Designing a minibinder for a Sphingomonas copper(I)-binding protein

An arginine stands out from a strand of the Sphingomonas copper(I)-binding protein, placing a positive charge in a site that also holds aromatic rings, methionines and glycine-rich loops. This protein is our target, and the binder is a helical minibinder of 79 residues. Every structure here, and every gain, loss or tie, is computed rather than measured.

The target sequence is: MMTMRGIFAVTALVGVAACAQPQQLSVEKAWVRLAAVKGGPAAGYFTIHGGPSDATLINVTTDVAIRSEMHESMSAGGVSSMKPIARVEIPAKTDVVFAPGGRHVMLFDVNPGIKPGERTITFTLTFADGTRILQNAAVVAAGDTGTK

The starting binder is: DLRRLLRRLKRLARALDRLRKFLLRQQRRQRRRARRFGGSVEEVSDDFDDLLDAAMIAHWFVDKGIKATRRAIRRQAQQ

Predicted starting complex, target first:
Amino acid sequence: MMTMRGIFAVTALVGVAACAQPQQLSVEKAWVRLAAVKGGPAAGYFTIHGGPSDATLINVTTDVAIRSEMHESMSAGGVSSMKPIARVEIPAKTDVVFAPGGRHVMLFDVNPGIKPGERTITFTLTFADGTRILQNAAVVAAGDTGTK
Amino acid sequence: DLRRLLRRLKRLARALDRLRKFLLRQQRRQRRRARRFGGSVEEVSDDFDDLLDAAMIAHWFVDKGIKATRRAIRRQAQQ
């Protein structure tokens, strides 16, 4: 009786420890809003969860767009501009959000065969240490709500 | 004249940046109200996301216009 309950208690403790793993560098809640205007960009969004160490995001690409750029809306020196950004710091254990009104990925010349609701596209997020994360993104039409 | 066009485009860019900041404030306010009074936080967020994306796209086009106008002014000065 005591040996079986002791084994169960040890098993429960091991199970709890196994479920409490440190958060790893990861990406979630990815989506793309297709361009509303011919010749304009699509916009990509996601959340990056920082892992055990600091990381630096240096590129976001996808096979369905000819090129992509990371951008942030900013005002500096009395000038309002949409500034390309080359690097995004991801502090350890910190979420970094790309969301409408803040940071975003502009996708240029997205393949016209990409339609909302039927398939996802895949982002490749490249970090300064050579790490790459592939993340599926839901596709939404301009004027439709996005996946958060 | 090209310098007047540049001034007007810069004013429009500033207005779009003010609109973005206003929309972000309203989104936060309406999300708080939805949480407090039992509304849908998700629906509020989605409504404002569409407006924020439209403002971002417009701003991007205006910045392209600013850059093109600056190039035209430089070419004119070199003649």

The binder's first helix lies along the target's loops near Ser75 and Gly101. Its second helix runs from the target's Lys148, past that arginine, Arg33, to Met82 and Phe108. Each design edits the best binder so far, called the parent, and is compared with it.

What happens if we change Arg14 to Asn and Asp50 to Val? Arg14 grazes the target's Gly78 and Ser80, while Asp50 forms a salt bridge with target Arg33. The design ranks higher and becomes the parent. Asn14 hydrogen-bonds to Gly78 and Ser80, and Val50 only brushes the target. The bridge from position 50 seems dispensable, though either edit could supply the gain.

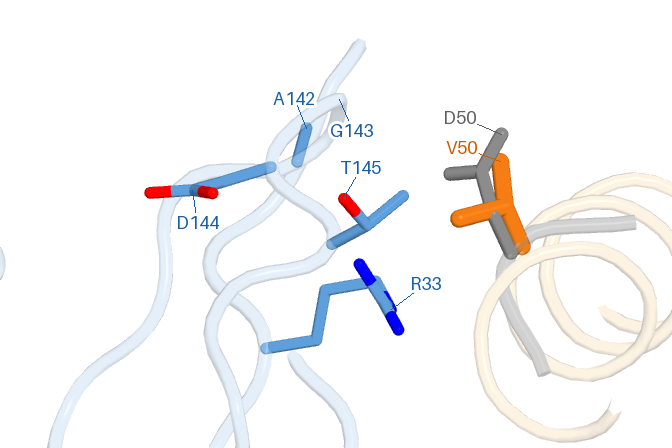
Asp50 to Val, with the old side chain in gray, the new one in orange and target residues, including Arg33 and Thr145, in blue. Dashes in these pictures mark polar contacts in a single prediction; only those that persist from model to model count as bonds in the text.

How about Arg20 to Thr with Asp53 to Leu? Arg20 hydrogen-bonds to the backbone of target Gly101, and Asp53 pairs with target Arg33 and hydrogen-bonds to Tyr45. By the model, this design is far less likely to bind, and it has no reliable placement. Leucine cannot replace those polar bonds, and threonine is probably too short to reach.

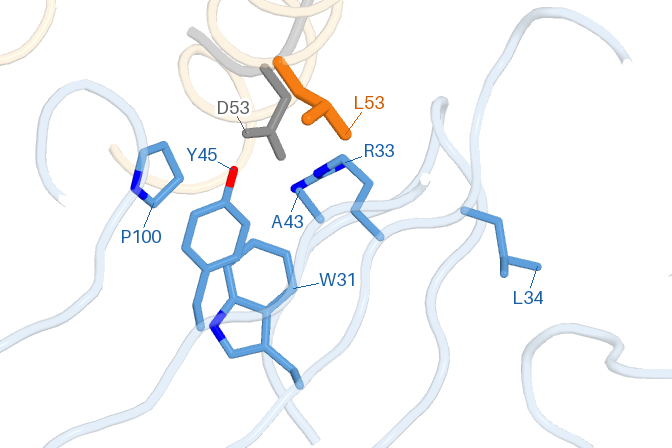
Asp53 to Leu beside the target's Trp31, Arg33 and Tyr45.

What if we return Asn14 to Arg and change Ile57 to Gln? Asn14 bonds to the target's Gly78 and Ser80, and Ile57 rests on its Pro41. This design ranks higher, and both edits carry forward. Gln57 hydrogen-bonds to the backbone of Pro41, while position 14 gives up its bonds. Satisfying an exposed backbone group plausibly outweighs that loss, although neither edit is tested alone.

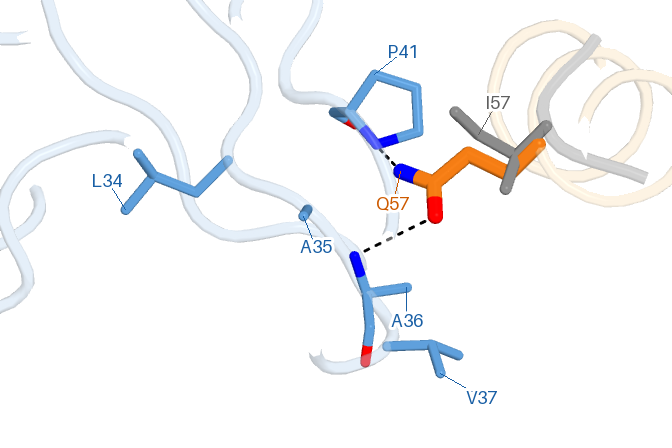
Ile57 to Gln near the target's Ala36, Val37 and Pro41.

Where do Asp17 to Tyr and His59 to Thr leave us? Asp17 skims the target's Met74 and Ser75, while His59 lies against target Ser80, Ser81 and Met82. The pair ranks lower. Tyr17 settles against Met74 and Ser75, but Thr59 keeps only Met82, losing a hydrogen bond to Ser80. The binder's Arg20 and Lys21 also lose hydrogen bonds, so the added packing may not repay its cost.

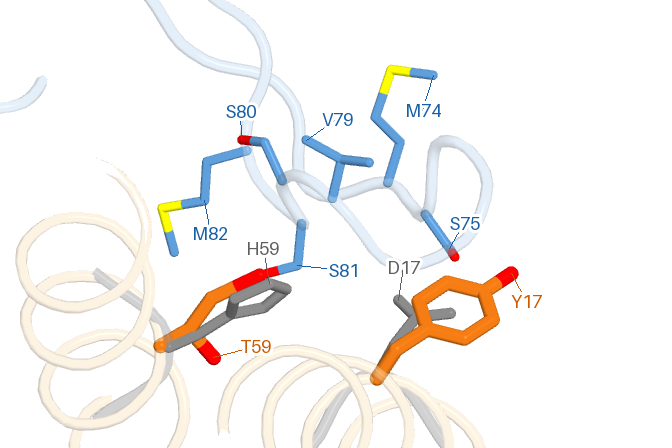
Asp17 to Tyr and His59 to Thr, with the target's Met74, Ser75, Ser80 and Met82.

What comes of Gln57 to Tyr with Asp63 to Lys? Gln57 holds the backbone of target Pro41, and Asp63 lightly touches target Ser80 through Met82. The result ranks far lower. Tyr57 keeps the bond and adds packing, and Lys63 bonds to the backbone of Met82, though the binder's Phe61 leaves target Gly40. These contacts do not explain so large a drop.

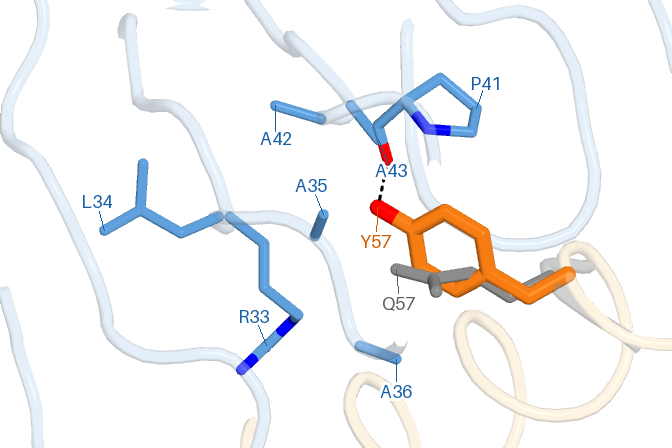
Gln57 to Tyr among the target's Ala35, Ala36 and Pro41.

How do Asp49 to Gln and Asp63 to Thr fare? Asp49 sits on target Pro100 and forms a salt bridge with Lys148, while Asp63 has only its glancing contacts. The model finds this design much less likely to bind. Gln49 meets target Trp31 and Pro100 but loses the bridge, and Thr63 makes no lasting contact. The missing charge pair is one plausible cause.

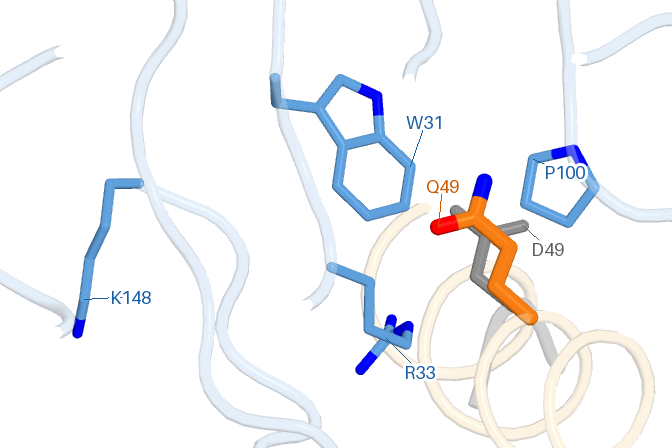
Asp49 to Gln with the target's Trp31, Pro100 and Lys148.

And Asp47 to Ile with Asp63 to Phe? Both aspartates only skim the target, one at Thr145 and the other around Met82. The design ranks higher and becomes the parent. Ile47 remains peripheral, Phe63 lies against Met82, and the binder's Asp49 gains target Trp31, although its Met56 and His59 shed some contacts. Aromatic rings pair well with methionine, which may explain the gain, but the edit at 47 could contribute.

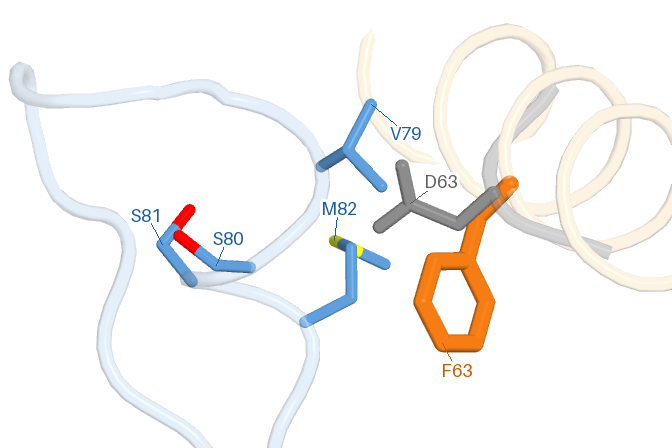
Asp63 to Phe beside the target's Ser80, Ser81 and Met82.

What follows from Met56 to Val and Ile66 to Tyr? Met56 leans on target His104, and Ile66 has no consistent partner. This design ranks far lower, with no dependable bound arrangement. Short, branched valine may fail to reach His104, and it also suits a helix less well, though Tyr66 could share the blame.

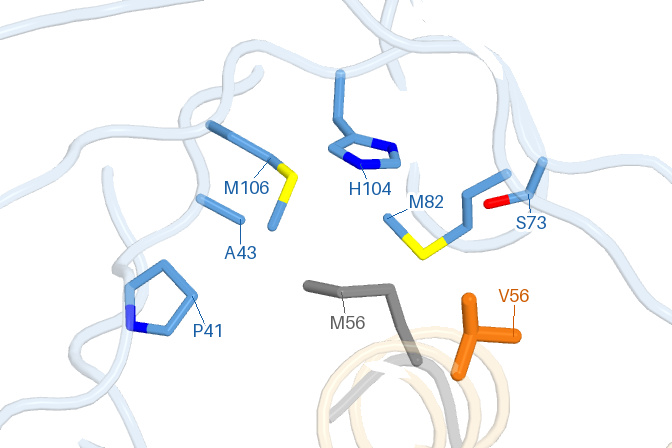
Met56 to Val near the target's Met82, His104 and Met106.

What about Trp60 to Val with Ile66 to Phe? Trp60 nestles among the target's Pro41, Met82, Met106 and Phe108, while Ile66 stays off the interface. Binding is far less likely by the model, which cannot place the binder with confidence. Valine presumably leaves bare much of the hydrophobic patch that the broad indole ring covers.

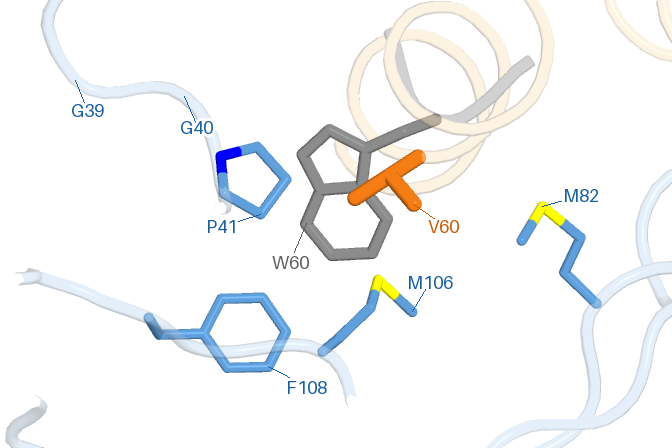
Trp60 to Val among the target's Pro41, Met82, Met106 and Phe108.

How does the parent respond to Asp17 to Gln and Met56 to Ser? Asp17 brushes target Met74 and Ser75, and Met56 contacts target His104. The design ranks far lower, and its position is uncertain. Since Asp17 touches so little, the likelier cause is trading methionine's long nonpolar chain for a small polar one.

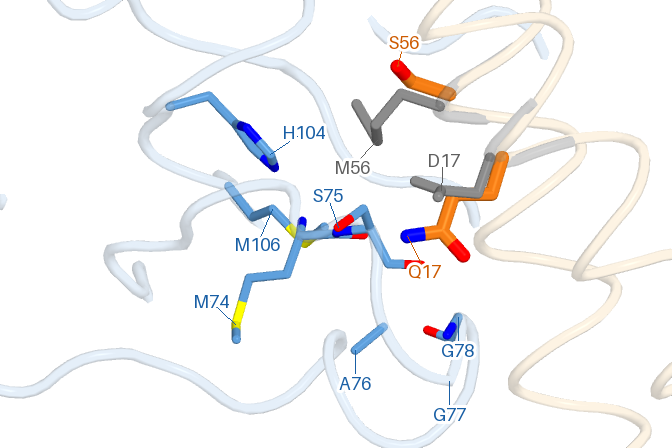
Met56 to Ser and Asp17 to Gln, laid onto the parent's pose, with target Met74, Ser75 and His104.

What would you expect from Asp46 to Arg and Leu52 to Tyr? Asp46 touches target Thr145 and pairs with Lys148, while Leu52 rests on target Pro100. Together the edits rank far lower and yield no trustworthy complex. Arginine may repel Lys148, and tyrosine may crowd the loop at Pro100, but the effects cannot be separated.

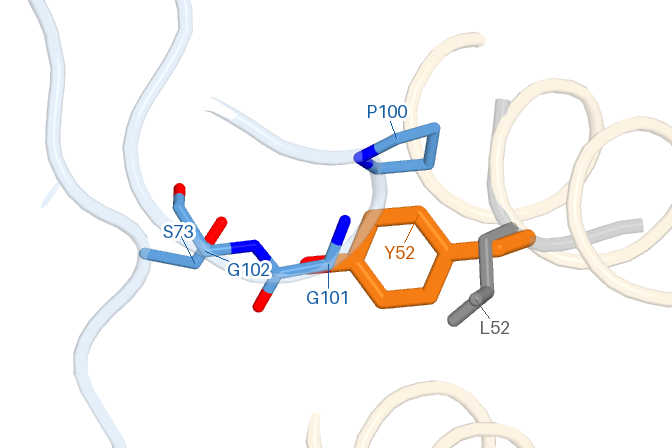
Leu52 to Tyr, laid onto the parent's pose, near target Ser73, Pro100 and Gly101.

Suppose we change Met56 to Gly and Gln57 to Tyr? These neighbors engage the target's His104 and the backbone of its Pro41, respectively. By the model, the design is much less likely to bind, and no clear docking emerges. Glycine removes the side chain and may loosen the helix, while Tyr57 has already appeared in a poorly ranked design.

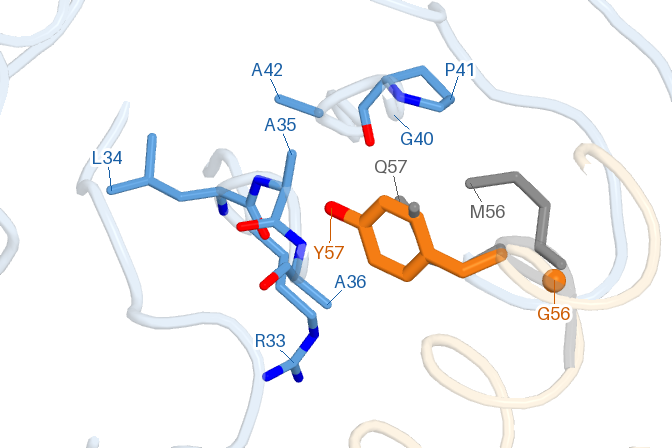
Gln57 to Tyr and Met56 to Gly, overlaid on the parent's pose, with target Ala35, Ala36 and Pro41.

What do Arg20 to Ser and Leu24 to His bring? Both old residues touch target Gly101, and Arg20 also bonds to its backbone and meets target Ser73. This design ranks lower. Ser20 loses touch with the target, while His24 contacts Gly101 and target Met74. Despite new contacts elsewhere, the loss of arginine's reach and hydrogen bond probably matters more.

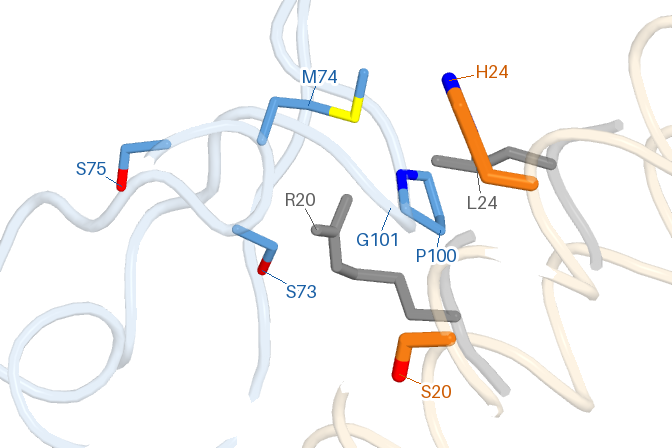
Arg20 to Ser and Leu24 to His beside the target's Ser73, Met74 and Gly101.

How about Asp17 to Glu with Ser45 to Asp? Asp17 sits at the fringe near target Met74 and Ser75, and Ser45 has no regular contact. The design ranks far lower. Neither new residue engages the target, yet the binder's Leu24 and Val50 lose their packing. That suggests a shift in how the binder sits, though the contacts leave its cause unclear.

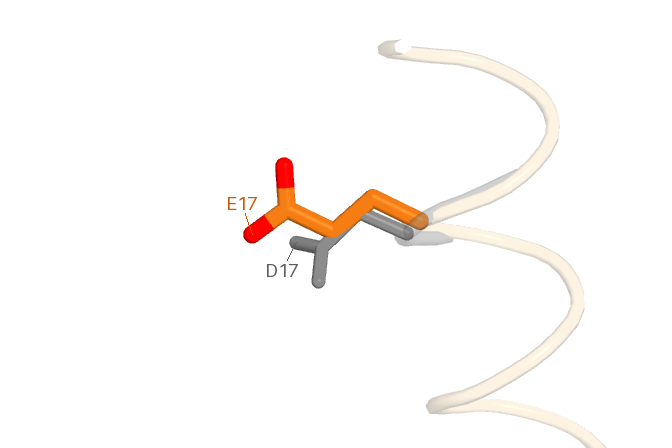
Asp17 to Glu, with the parent laid onto the new pose and no target residue close enough to draw.

What if Asp17 to Glu comes with Lys64 to Arg instead? Asp17 has the same faint contacts, and Lys64 has none that persist. This design ranks about the same, so the parent stays. Glu17 skims the target's loop from Met74 to Ser80, and Arg64 grazes target Gly39. Glu17 thus appears tolerable, which points to Asp45 as the likelier trouble in the previous design.

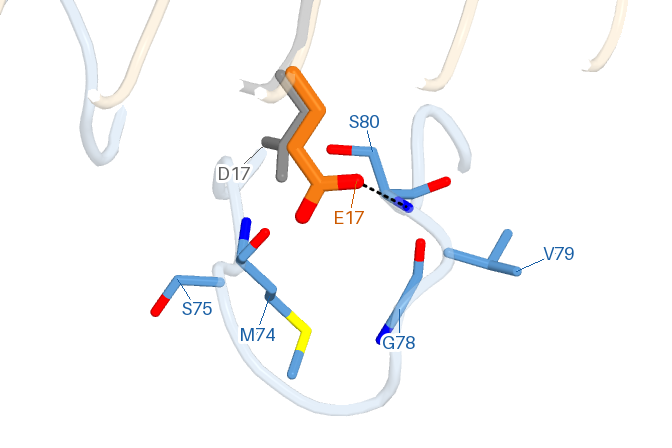
Asp17 to Glu along the target's Met74, Ser75 and Ser80.

Where do Lys21 to Gln and Trp60 to Met land? Lys21 just reaches target Ser75, while Trp60 covers the patch around target Met106 and Phe108. They rank far lower, without a credible binding position. Methionine is hydrophobic, so this result, like the one with valine, suggests that the patch also needs a large, flat ring.

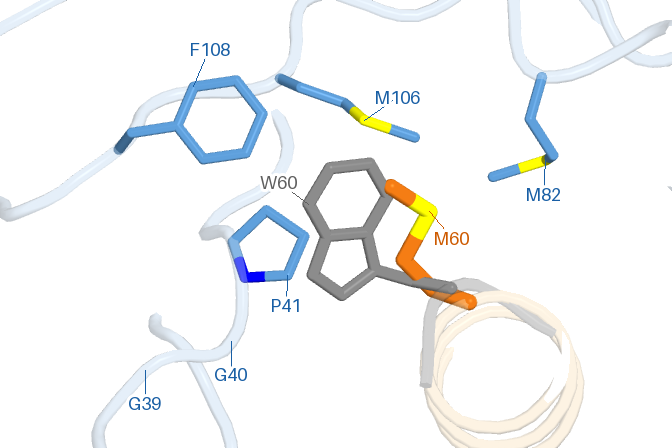
Trp60 to Met, laid onto the parent's pose, among target Pro41, Met106 and Phe108.

What is the effect of Glu42 to Ser and Arg70 to Trp? Glu42 lightly touches the target's Thr147 and Lys148, and Arg70 has no steady partner. By the model, the design is about as likely to bind as the parent, which is kept. Neither new residue holds a contact, so both positions probably lie outside the working interface.

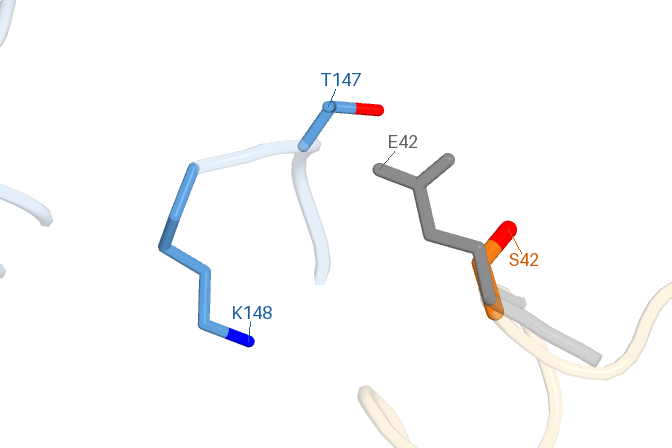
Glu42 to Ser near the target's Thr147 and Lys148.

How do Arg14 to Met and Met56 to Arg compare with the parent? There, Arg14 no longer holds a contact, while Met56 lies against target His104. The design ranks far lower and cannot be placed reliably. The likely difficulty is forcing a charged group into a spot that favors nonpolar packing.

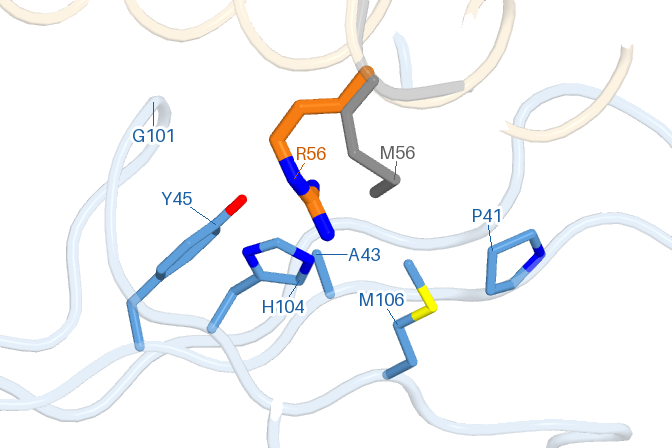
Met56 to Arg, overlaid on the parent's pose, near target Tyr45, His104 and Met106.

And Arg20 to Met with Met56 to Leu? Arg20 contacts target Ser73 and bonds to Gly101, and Met56 meets target His104. This design ranks lower. Leu56 preserves the His104 contact, but Met20 merely brushes Ser73. Leucine seems a closer substitute than the others tried at 56, and the lost hydrogen bond at 20 may account for the decline.

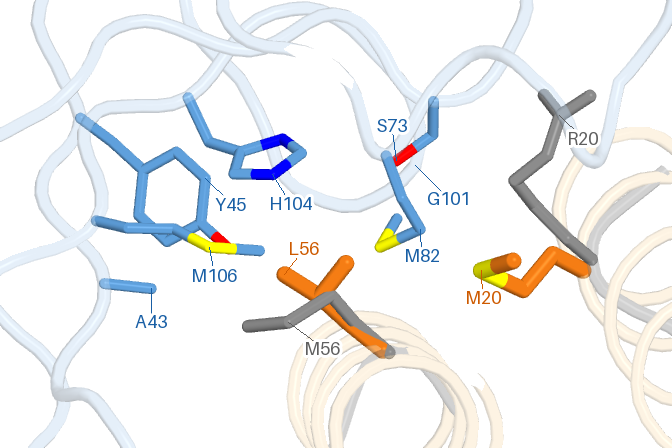
Met56 to Leu and Arg20 to Met with the target's Ser73, Gly101 and His104.

The best design overall carries Asp47 to Ile, Asp50 to Val, Ile57 to Gln and Asp63 to Phe. It ranks far higher than the start, and its interface is predicted with confidence.

Its sequence is: DLRRLLRRLKRLARALDRLRKFLLRQQRRQRRRARRFGGSVEEVSDIFDVLLDAAMQAHWFVFKGIKATRRAIRRQAQQ

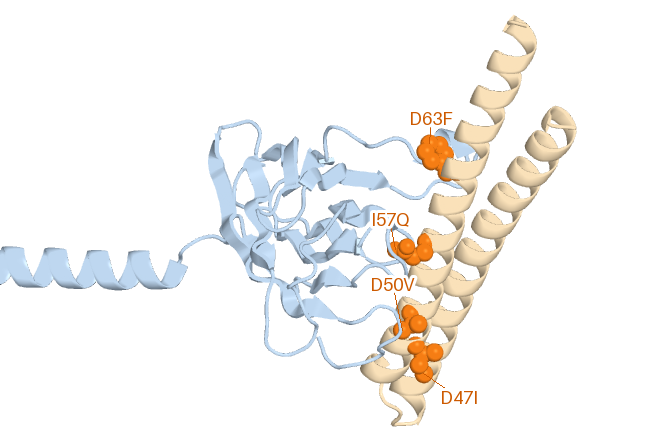
The whole final complex, with the target in pale blue, the binder in pale orange and side chains that differ from the start as orange spheres.

So what does this target want? The predictions favor a hydrophobic center on the binder's second helix, with tryptophan at 60 over the target's Pro41, Met82, Met106 and Phe108, and a long nonpolar chain at 56, preferably methionine, against target His104. Around these, the binder's Phe63 and His59 meet target Met82, its Phe61 meets target Val37 and Gly40, and its Leu52 meets target Pro100.

They also favor acids at selected positions: Asp53 facing target Arg33 and Tyr45, and Asp46 and Asp49 facing target Lys148. Nearby positions 47 and 50 accept nonpolar side chains. Long hydrogen-bonding side chains suit the target's loop backbone, with binder Arg20 reaching Gly101 and binder Gln57 reaching Pro41.

The predictions disfavor shrinking the binder's Trp60, placing small or charged residues at 56, replacing Arg20 or the salt-bridging aspartates at 46, 49 and 53, and introducing tyrosine at 57 or aspartate at 45. Because the edits come in pairs, these preferences are inferences, firmest at positions 20, 56 and 60, where different substitutions point the same way.